# Editing a minibinder against a ketopantoate reductase family protein

Our starting design is an 86-residue minibinder that lays its fourth and fifth helices across a mostly helical surface of its target, a ketopantoate reductase family protein from Pseudoalteromonas. All structures and binding outcomes here are computed, and none has been tested by experiment.

Target: MQTHFPQCAIHENIQLLRWQKLLVNVAINPISARENVDNGVLRQPFFASEILGLLNEAVWIANQNGVTISLSDALELAYQVMQQTAQNRSSMRQDIHLKRETEIDAICGFICRQAQQKGKQTPFNARLLTQIQKKSA

Starting design: EKLTYAKLSKAVKKLFEAYEKGDFDKIRKLFGKNPNAQDKLFEELVEAMEGGEKEDELSEEELRAIAYIFIQVMKELKRLRRRRRR

Predicted structure:
Amino acid sequence: MQTHFPQCAIHENIQLLRWQKLLVNVAINPISARENVDNGVLRQPFFASEILGLLNEAVWIANQNGVTISLSDALELAYQVMQQTAQNRSSMRQDIHLKRETEIDAICGFICRQAQQKGKQTPFNARLLTQIQKKSA
Amino acid sequence: EKLTYAKLSKAVKKLFEAYEKGDFDKIRKLFGKNPNAQDKLFEELVEAMEGGEKEDELSEEELRAIAYIFIQVMKELKRLRRRRRR
């Protein structure tokens, strides 16, 4: 009945999808909320280095947690979502606008905590965590 | 062995020049066909951004522009790779 460490394709797909969603959220939610802009604005050159830094850190953590995803795949996915949702407000942007708690701790905070356990620094995610926490206070 | 900031700057400048000329054959050669080579260059660029700016030859605006160009090149190479598989 019990299987520990299952190797079924369904389990691997679920974990990959959950990590892909987190990676997209890392790339979009904190910056769009900080800048108060629609998702599609993040495609502008001004944001590219910050998106790259955020995803480089998050992809490393994802791969430490049993999935395999490259930085280039994560970047491609994030930019596809920015294009597909170009006129949308992110949920984090809406939370700040409505003076609600955001998911920043479950997104950037999670990346920072995972990295800390492994002795890895995450300056990009830590900076966005602090910036959004200040806006939510 | 990690690339120094000066070595990364030189390779990035070559890629930037090829991109501005629209020379996608040279871009393919600089990135190669291996996605891991692309990821390595992205990681080296991020390290340059994090290493700060002691005697930095690249300004923050230049790093943003180069990161943007790398992302656009990566997207085009992935699109072309998918067309080959069909």

From binder helix 4, Phe42, Leu45 and Val46 gather around target Leu52, while Met49 and Glu50 reach target Phe124. Helix 5 runs from Arg64, against target Phe46, to Lys78 and Arg82, which form salt bridges with target Asp73 and Glu76, respectively. Each step edits the best binder so far, called the baseline.

## Step 1: aspartate 39 to histidine, leucine 63 to aspartate

Q: Asp39 grazes target Ser70, Leu71 and Ser72; Leu63, on helix 5, grazes target Ser49. Would this variant outcompete the baseline?

A: No, it is predicted to lose. No reliable pose emerges, so contacts cannot explain why.

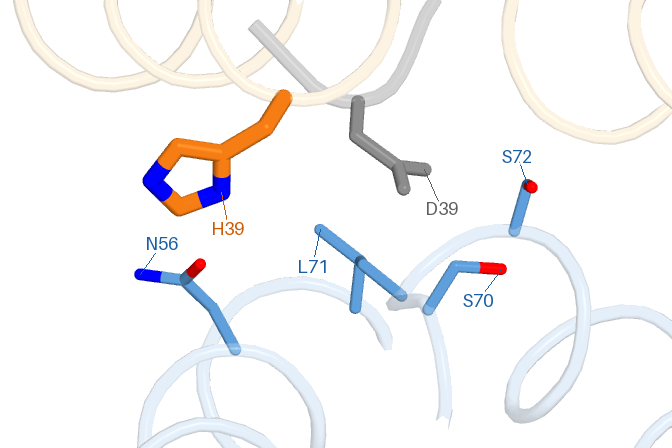
Aspartate 39 to histidine, overlaid on the earlier pose near target Ser70, Leu71 and Ser72, with the old side chain gray, the new orange and target residues blue. Dashes in these pictures mark polar contacts in a single prediction; some don't hold up in repeat predictions, and the text doesn't count them.

## Step 2: arginine 64 to phenylalanine, lysine 78 to tyrosine

Q: Arg64 rests on target Phe46; Lys78 hydrogen-bonds to target Ser72 and pairs with target Asp73. Does binding rise after these edits?

A: No, predicted binding falls, and the pose is uncertain. Removing a positive charge beside acidic target residues may contribute.

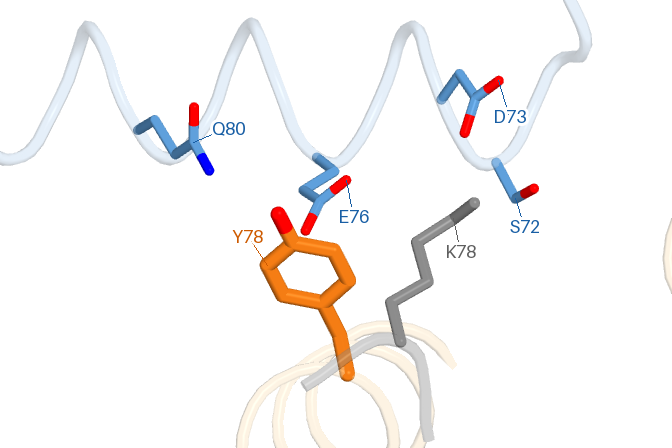
Lysine 78 to tyrosine, overlaid on the earlier pose near target Ser72, Asp73 and Glu76.

## Step 3: glutamate 50 to leucine, lysine 75 to isoleucine

Q: Glu50 lies against target Pro123 and Phe124, near target Glu57; Lys75 brushes target Tyr79. Are these edits likely to strengthen binding?

A: Yes, the predicted gain is large, and both enter the baseline. Leu50 keeps the contacts with target Pro123 and Phe124, while Ile75 settles against target Glu76 and Tyr79. Relieving repulsion between the glutamates and adding nonpolar contact could both help.

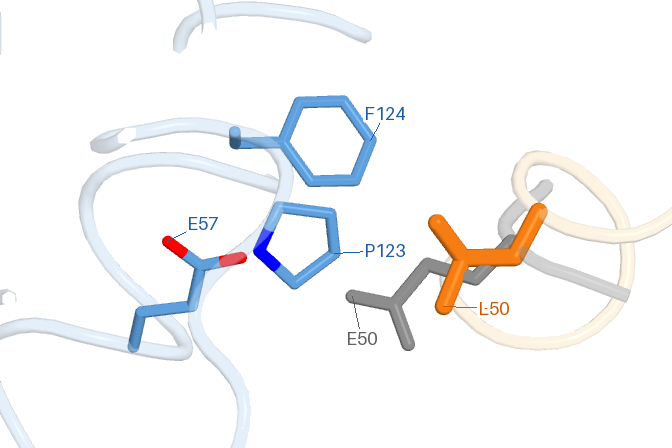
Glutamate 50 to leucine, with target Glu57, Pro123 and Phe124.

## Step 4: glutamate 43 to glutamine, tyrosine 68 to histidine

Q: Glu43 skims target Asn56; Tyr68 covers target Gln44, Pro45 and Ala48. Is this variant worse at binding than the baseline?

A: No, they are predicted to be comparable, and the baseline stays. Gln43 remains peripheral, and the smaller His68 keeps only target Pro45, suggesting that tyrosine's wider reach is dispensable.

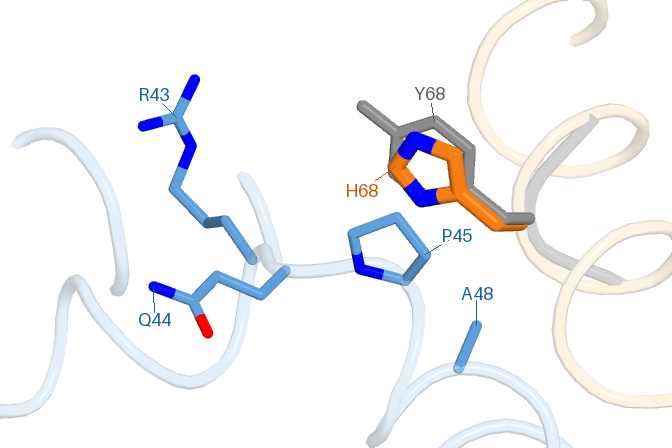
Tyrosine 68 to histidine, with target Gln44, Pro45 and Ala48.

## Step 5: methionine 74 to threonine, arginine 82 to lysine

Q: Met74 touches target Ser72 and Leu75; Arg82 pairs with target Glu76. Do these edits improve binding, or are they a liability?

A: Neither; they are computed to be neutral and are not kept. Thr74 retains target Ser72 but loses target Leu75. Lys82 preserves the salt bridge, so either positive side chain seems to serve.

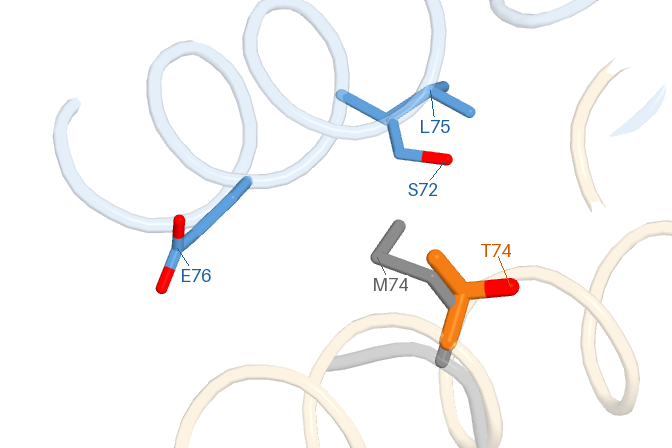
Methionine 74 to threonine, with target Ser72, Leu75 and Glu76.

## Step 6: arginine 64 to glutamate, glutamine 72 to glutamate

Q: Arg64 leans on target Phe46; Gln72 just reaches target Arg43 and Tyr79. Would this variant outcompete the baseline?

A: No, it is expected to lose. Glu64 only skims target Phe46 and its neighbors, and Glu72 only grazes target Arg43. Small gains in contact elsewhere may not replace arginine's long side chain against the aromatic ring.

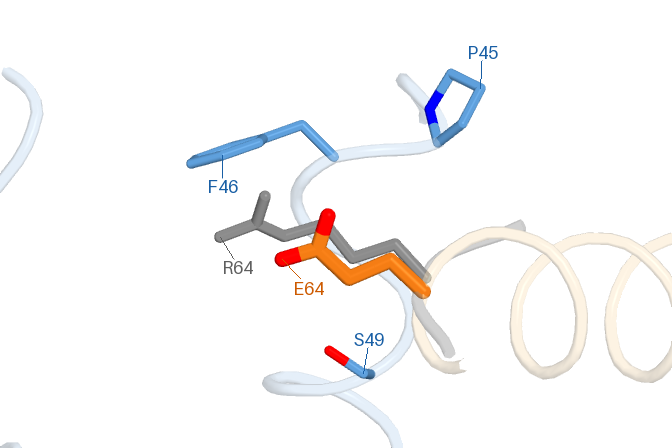
Arginine 64 to glutamate, with target Pro45, Phe46 and Ser49.

## Step 7: aspartate 39 to methionine, methionine 49 to aspartate

Q: In this baseline, Asp39 touches target Leu71 and hydrogen-bonds to the backbone of target Ser72. Met49 meets target Ser49, Leu52 and Phe124. Does binding rise after the swap?

A: No, modeled binding falls. Met39 loses the hydrogen bond, Asp49 finds no lasting contact, and binder Leu45 and Val46 leave target Leu52. Each new side chain probably has the wrong polarity for its surroundings.

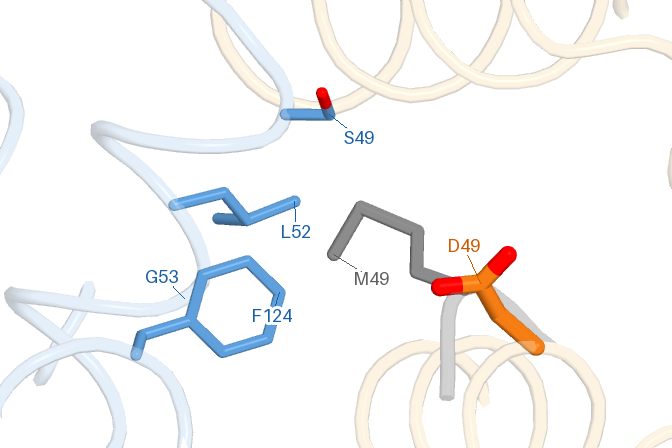
Methionine 49 to aspartate, with target Ser49, Leu52 and Phe124.

## Step 8: glutamate 43 to leucine, arginine 82 to histidine

Q: Glu43 brushes target Asn56; Arg82 bridges to target Glu76. Are these edits likely to strengthen binding?

A: No, they are predicted to weaken it greatly, leaving no dependable pose. Histidine, shorter and mostly uncharged, may fail to sustain the salt bridge, though Leu43 could share the blame.

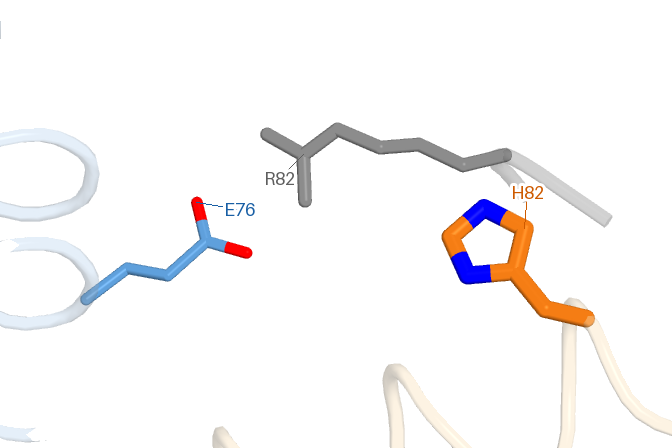
Arginine 82 to histidine, overlaid on the earlier pose near target Glu76.

## Step 9: glutamate 43 to asparagine, isoleucine 71 to tryptophan

Q: Glu43 lightly touches target Asn56; Ile71 nestles against target Leu75 and Tyr79. Is this variant worse at binding than the baseline?

A: Yes, it is predicted to be far worse, and its placement is uncertain. Tryptophan may be too bulky for this central position, but its effect is not isolated.

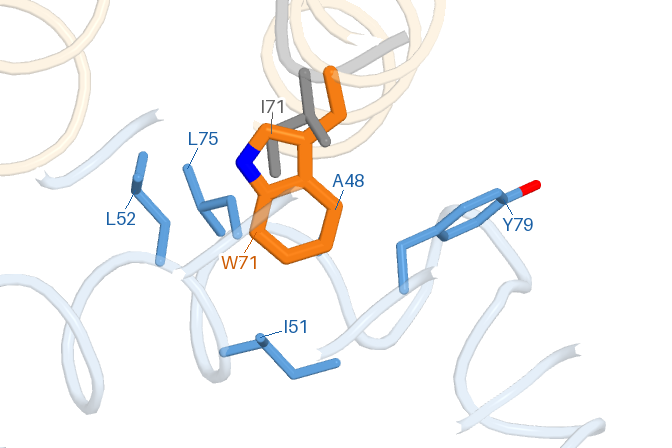
Isoleucine 71 to tryptophan, with target Ala48, Leu52, Leu75 and Tyr79.

## Step 10: valine 46 to alanine, isoleucine 75 to valine

Q: Val46 contacts target Leu52 and Asn56; Ile75 contacts target Glu76 and Tyr79. Does trimming both improve binding, or is it a liability?

A: It is a large predicted liability. Smaller side chains could leave gaps under both helices, but there is no trustworthy pose to check.

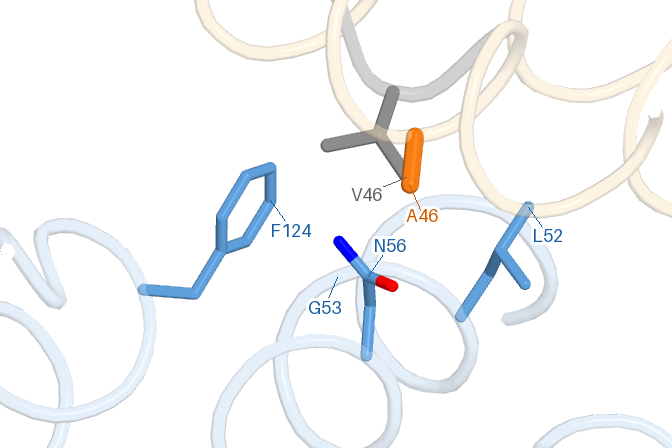
Valine 46 to alanine, with target Leu52, Gly53 and Asn56.

## Step 11: aspartate 39 to alanine, leucine 50 to aspartate

Q: Asp39 holds target Leu71 and Ser72; Leu50 covers target Pro123 and Phe124. Would this variant outcompete the baseline?

A: No, it is predicted to lose. Neither new residue keeps a stable contact, and binder Phe42 and Met74 leave target Leu75. Alanine's side chain cannot hydrogen-bond, and aspartate probably suits the nonpolar patch poorly.

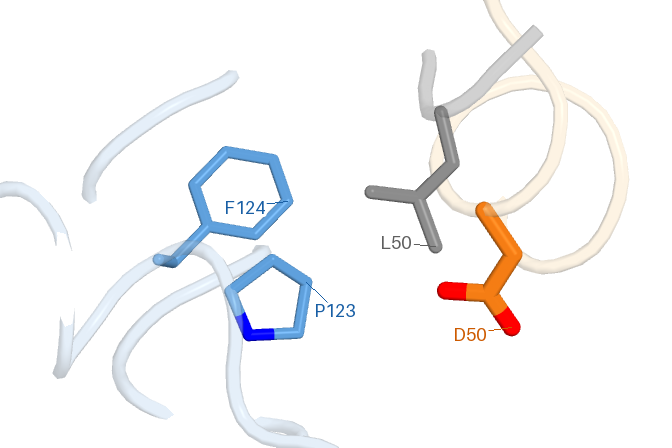
Leucine 50 to aspartate, with target Pro123 and Phe124.

## Step 12: arginine 64 to tyrosine, alanine 67 to valine

Q: Arg64 meets target Phe46; Ala67 sits against target Ala48 and Ser49. Does binding rise after these edits?

A: No, computed binding falls. Both positions keep their partners, with Tyr64 adding target Ser49 and Val67 adding target Leu52. However, binder Asp39 slips off target Leu71, and Met49 off target Phe124. Extra bulk on helix 5 may disturb the seating of helix 4.

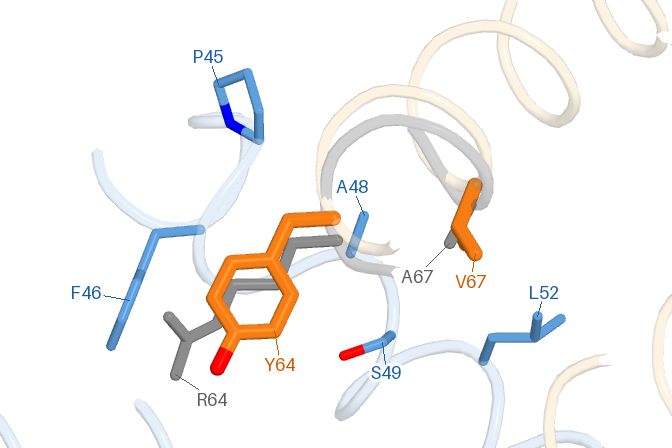
Arginine 64 to tyrosine and alanine 67 to valine, with target Phe46, Ala48, Ser49 and Leu52.

## Step 13: proline 35 to asparagine, glutamate 43 to glutamine

Q: Pro35 has no consistent target contact; Glu43 skims target Asn56. Are these edits likely to strengthen binding?

A: Yes, predicted binding improves, and both join the baseline. Asn35 lightly touches target Ser70, Ser72 and Asp73, while Gln43 still skims target Asn56. An amide can both donate and accept hydrogen bonds, which may suit Asn35 to this polar edge, though neither edit is tested alone.

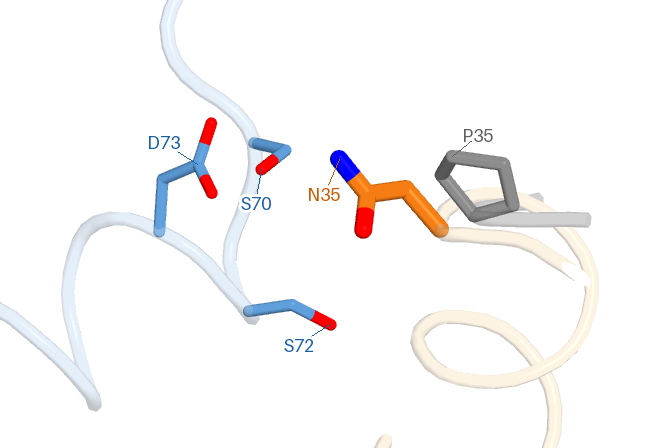
Proline 35 to asparagine, with target Ser70, Ser72 and Asp73.

## Step 14: phenylalanine 42 to methionine, lysine 78 to arginine

Q: Phe42 sits among target Leu52, Leu71 and Leu75; Lys78 touches target Ser72 and Glu76 and pairs with target Asp73. Is this variant worse at binding than the baseline?

A: Yes, it is modeled as worse. Met42 meets the same leucines and Arg78 adds a salt bridge to target Glu76, so the contacts do not explain the loss.

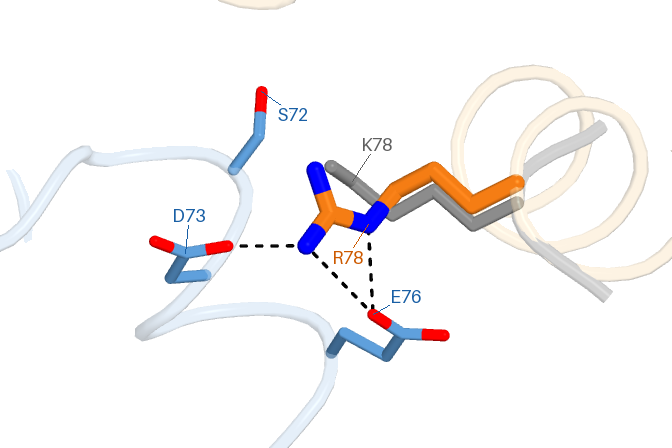
Lysine 78 to arginine, with target Ser72, Asp73 and Glu76.

## Step 15: tyrosine 68 to histidine, phenylalanine 70 to methionine

Q: Tyr68 spans target Gln44, Pro45 and Ala48; Phe70 makes no lasting target contact. Do these edits improve binding, or are they a liability?

A: They improve predicted binding, and both enter the baseline. His68 touches only target Pro45, and Met70 stays off the interface. Binder Arg64 gains a hydrogen bond to the backbone of target Phe46, while Met49 loses target Leu52. Since His68 belongs to a neutral pair in step 4, Met70 may help indirectly, but the baselines differ.

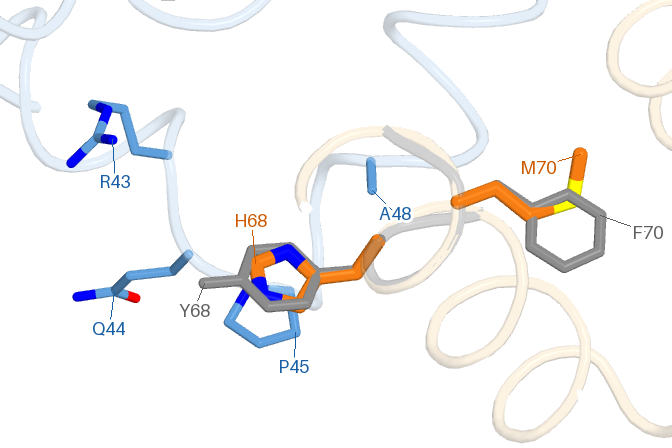
Tyrosine 68 to histidine and phenylalanine 70 to methionine, with target Gln44, Pro45 and Ala48.

## Step 16: valine 46 to alanine, leucine 50 to isoleucine

Q: Val46 touches target Leu52 and Asn56; Leu50 touches target Pro123 and Phe124. Would this variant outcompete the baseline?

A: Plausibly not; they are predicted to be evenly matched, and the baseline stays. Both positions keep their partners, and binder Met49 regains target Leu52. Alanine seems tolerable here, so the loss in step 10 may reflect Val75, that pairing or the earlier baseline.

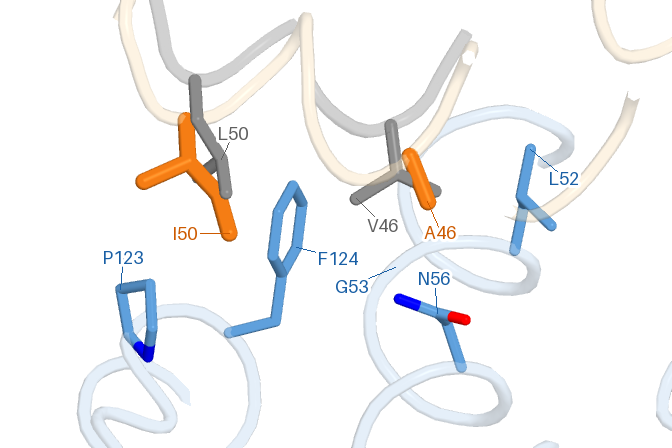
Valine 46 to alanine and leucine 50 to isoleucine, with target Leu52, Asn56, Pro123 and Phe124.

## Step 17: aspartate 39 to tyrosine, leucine 45 to glutamine

Q: Asp39 now lies against target Ser70 and hydrogen-bonds to target Ser72 and the backbone of target Leu71. Leu45 rests on target Leu52. Does binding rise after these edits?

A: No, predicted binding falls sharply. Tyr39 merely grazes target Ser72, Gln45 loses its hold, and binder Asn35 loses the hydrogen bonds it makes in this baseline to target Ser70 and Asp73. Both the polar network and the nonpolar center probably suffer.

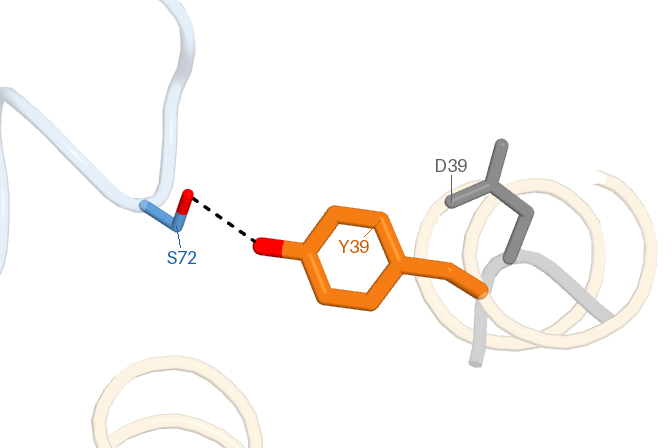
Aspartate 39 to tyrosine near target Ser72, with the old binder overlaid on the new pose.

## Step 18: aspartate 39 to methionine, methionine 49 to serine

Q: Asp39 engages target Ser70, Leu71 and Ser72; Met49 meets target Ser49 and Phe124. Are these edits likely to strengthen binding?

A: No, they are expected to weaken it greatly. Met39 has no stable partner, binder Ser49 scarcely reaches target Phe124, and binder Asn35 loses the same hydrogen bonds. The pair apparently sacrifices both a polar anchor and nonpolar reach.

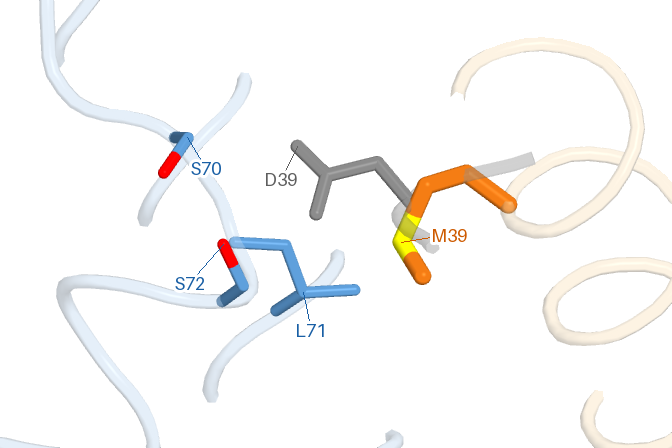
Aspartate 39 to methionine, with target Ser70, Leu71 and Ser72.

## What this target wants from a binder

The best design comes from step 15 and carries Asn35, Gln43, Leu50, His68, Met70 and Ile75. It is predicted to bind far better than the start, with a confidently modeled interface.

Final design: EKLTYAKLSKAVKKLFEAYEKGDFDKIRKLFGKNNNAQDKLFQELVEAMLGGEKEDELSEEELRAIAHIMIQVMIELKRLRRRRRR

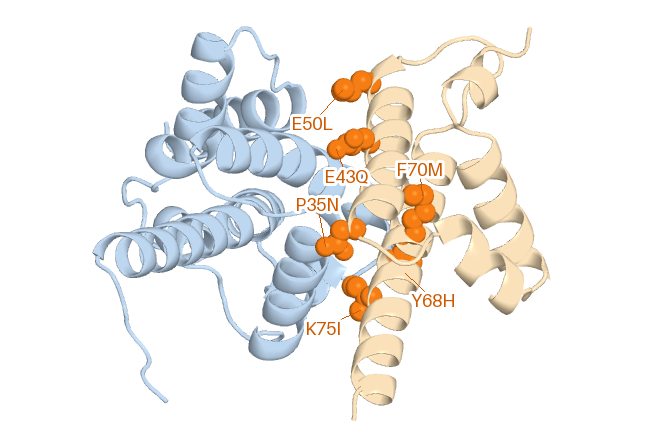
The final complex, with the target pale blue, the binder pale orange and side chains that differ from the start as orange spheres.

The predictions favor a nonpolar center: binder Phe42, Leu45 and Val46 around target Leu52, Met49 and leucine or isoleucine at 50 against target Phe124, and Ile71 and Ile75 against target Tyr79. Small Ala67 fits against target Ala48 and Ser49.

At the edges, they favor binder Asn35 and Asp39 hydrogen-bonding along target Ser70 to Asp73, Arg64 on target Phe46, and Lys78 plus arginine or lysine at 82 facing target Asp73 and Glu76. Binder positions 68 and 74 appear more forgiving.

Because the edits come in pairs, individual preferences remain inferences. The predictions disfavor variants that replace binder Asp39, put acids at 49, 50 or 64, enlarge 67 or 71, or remove the positive charge at 78 or 82.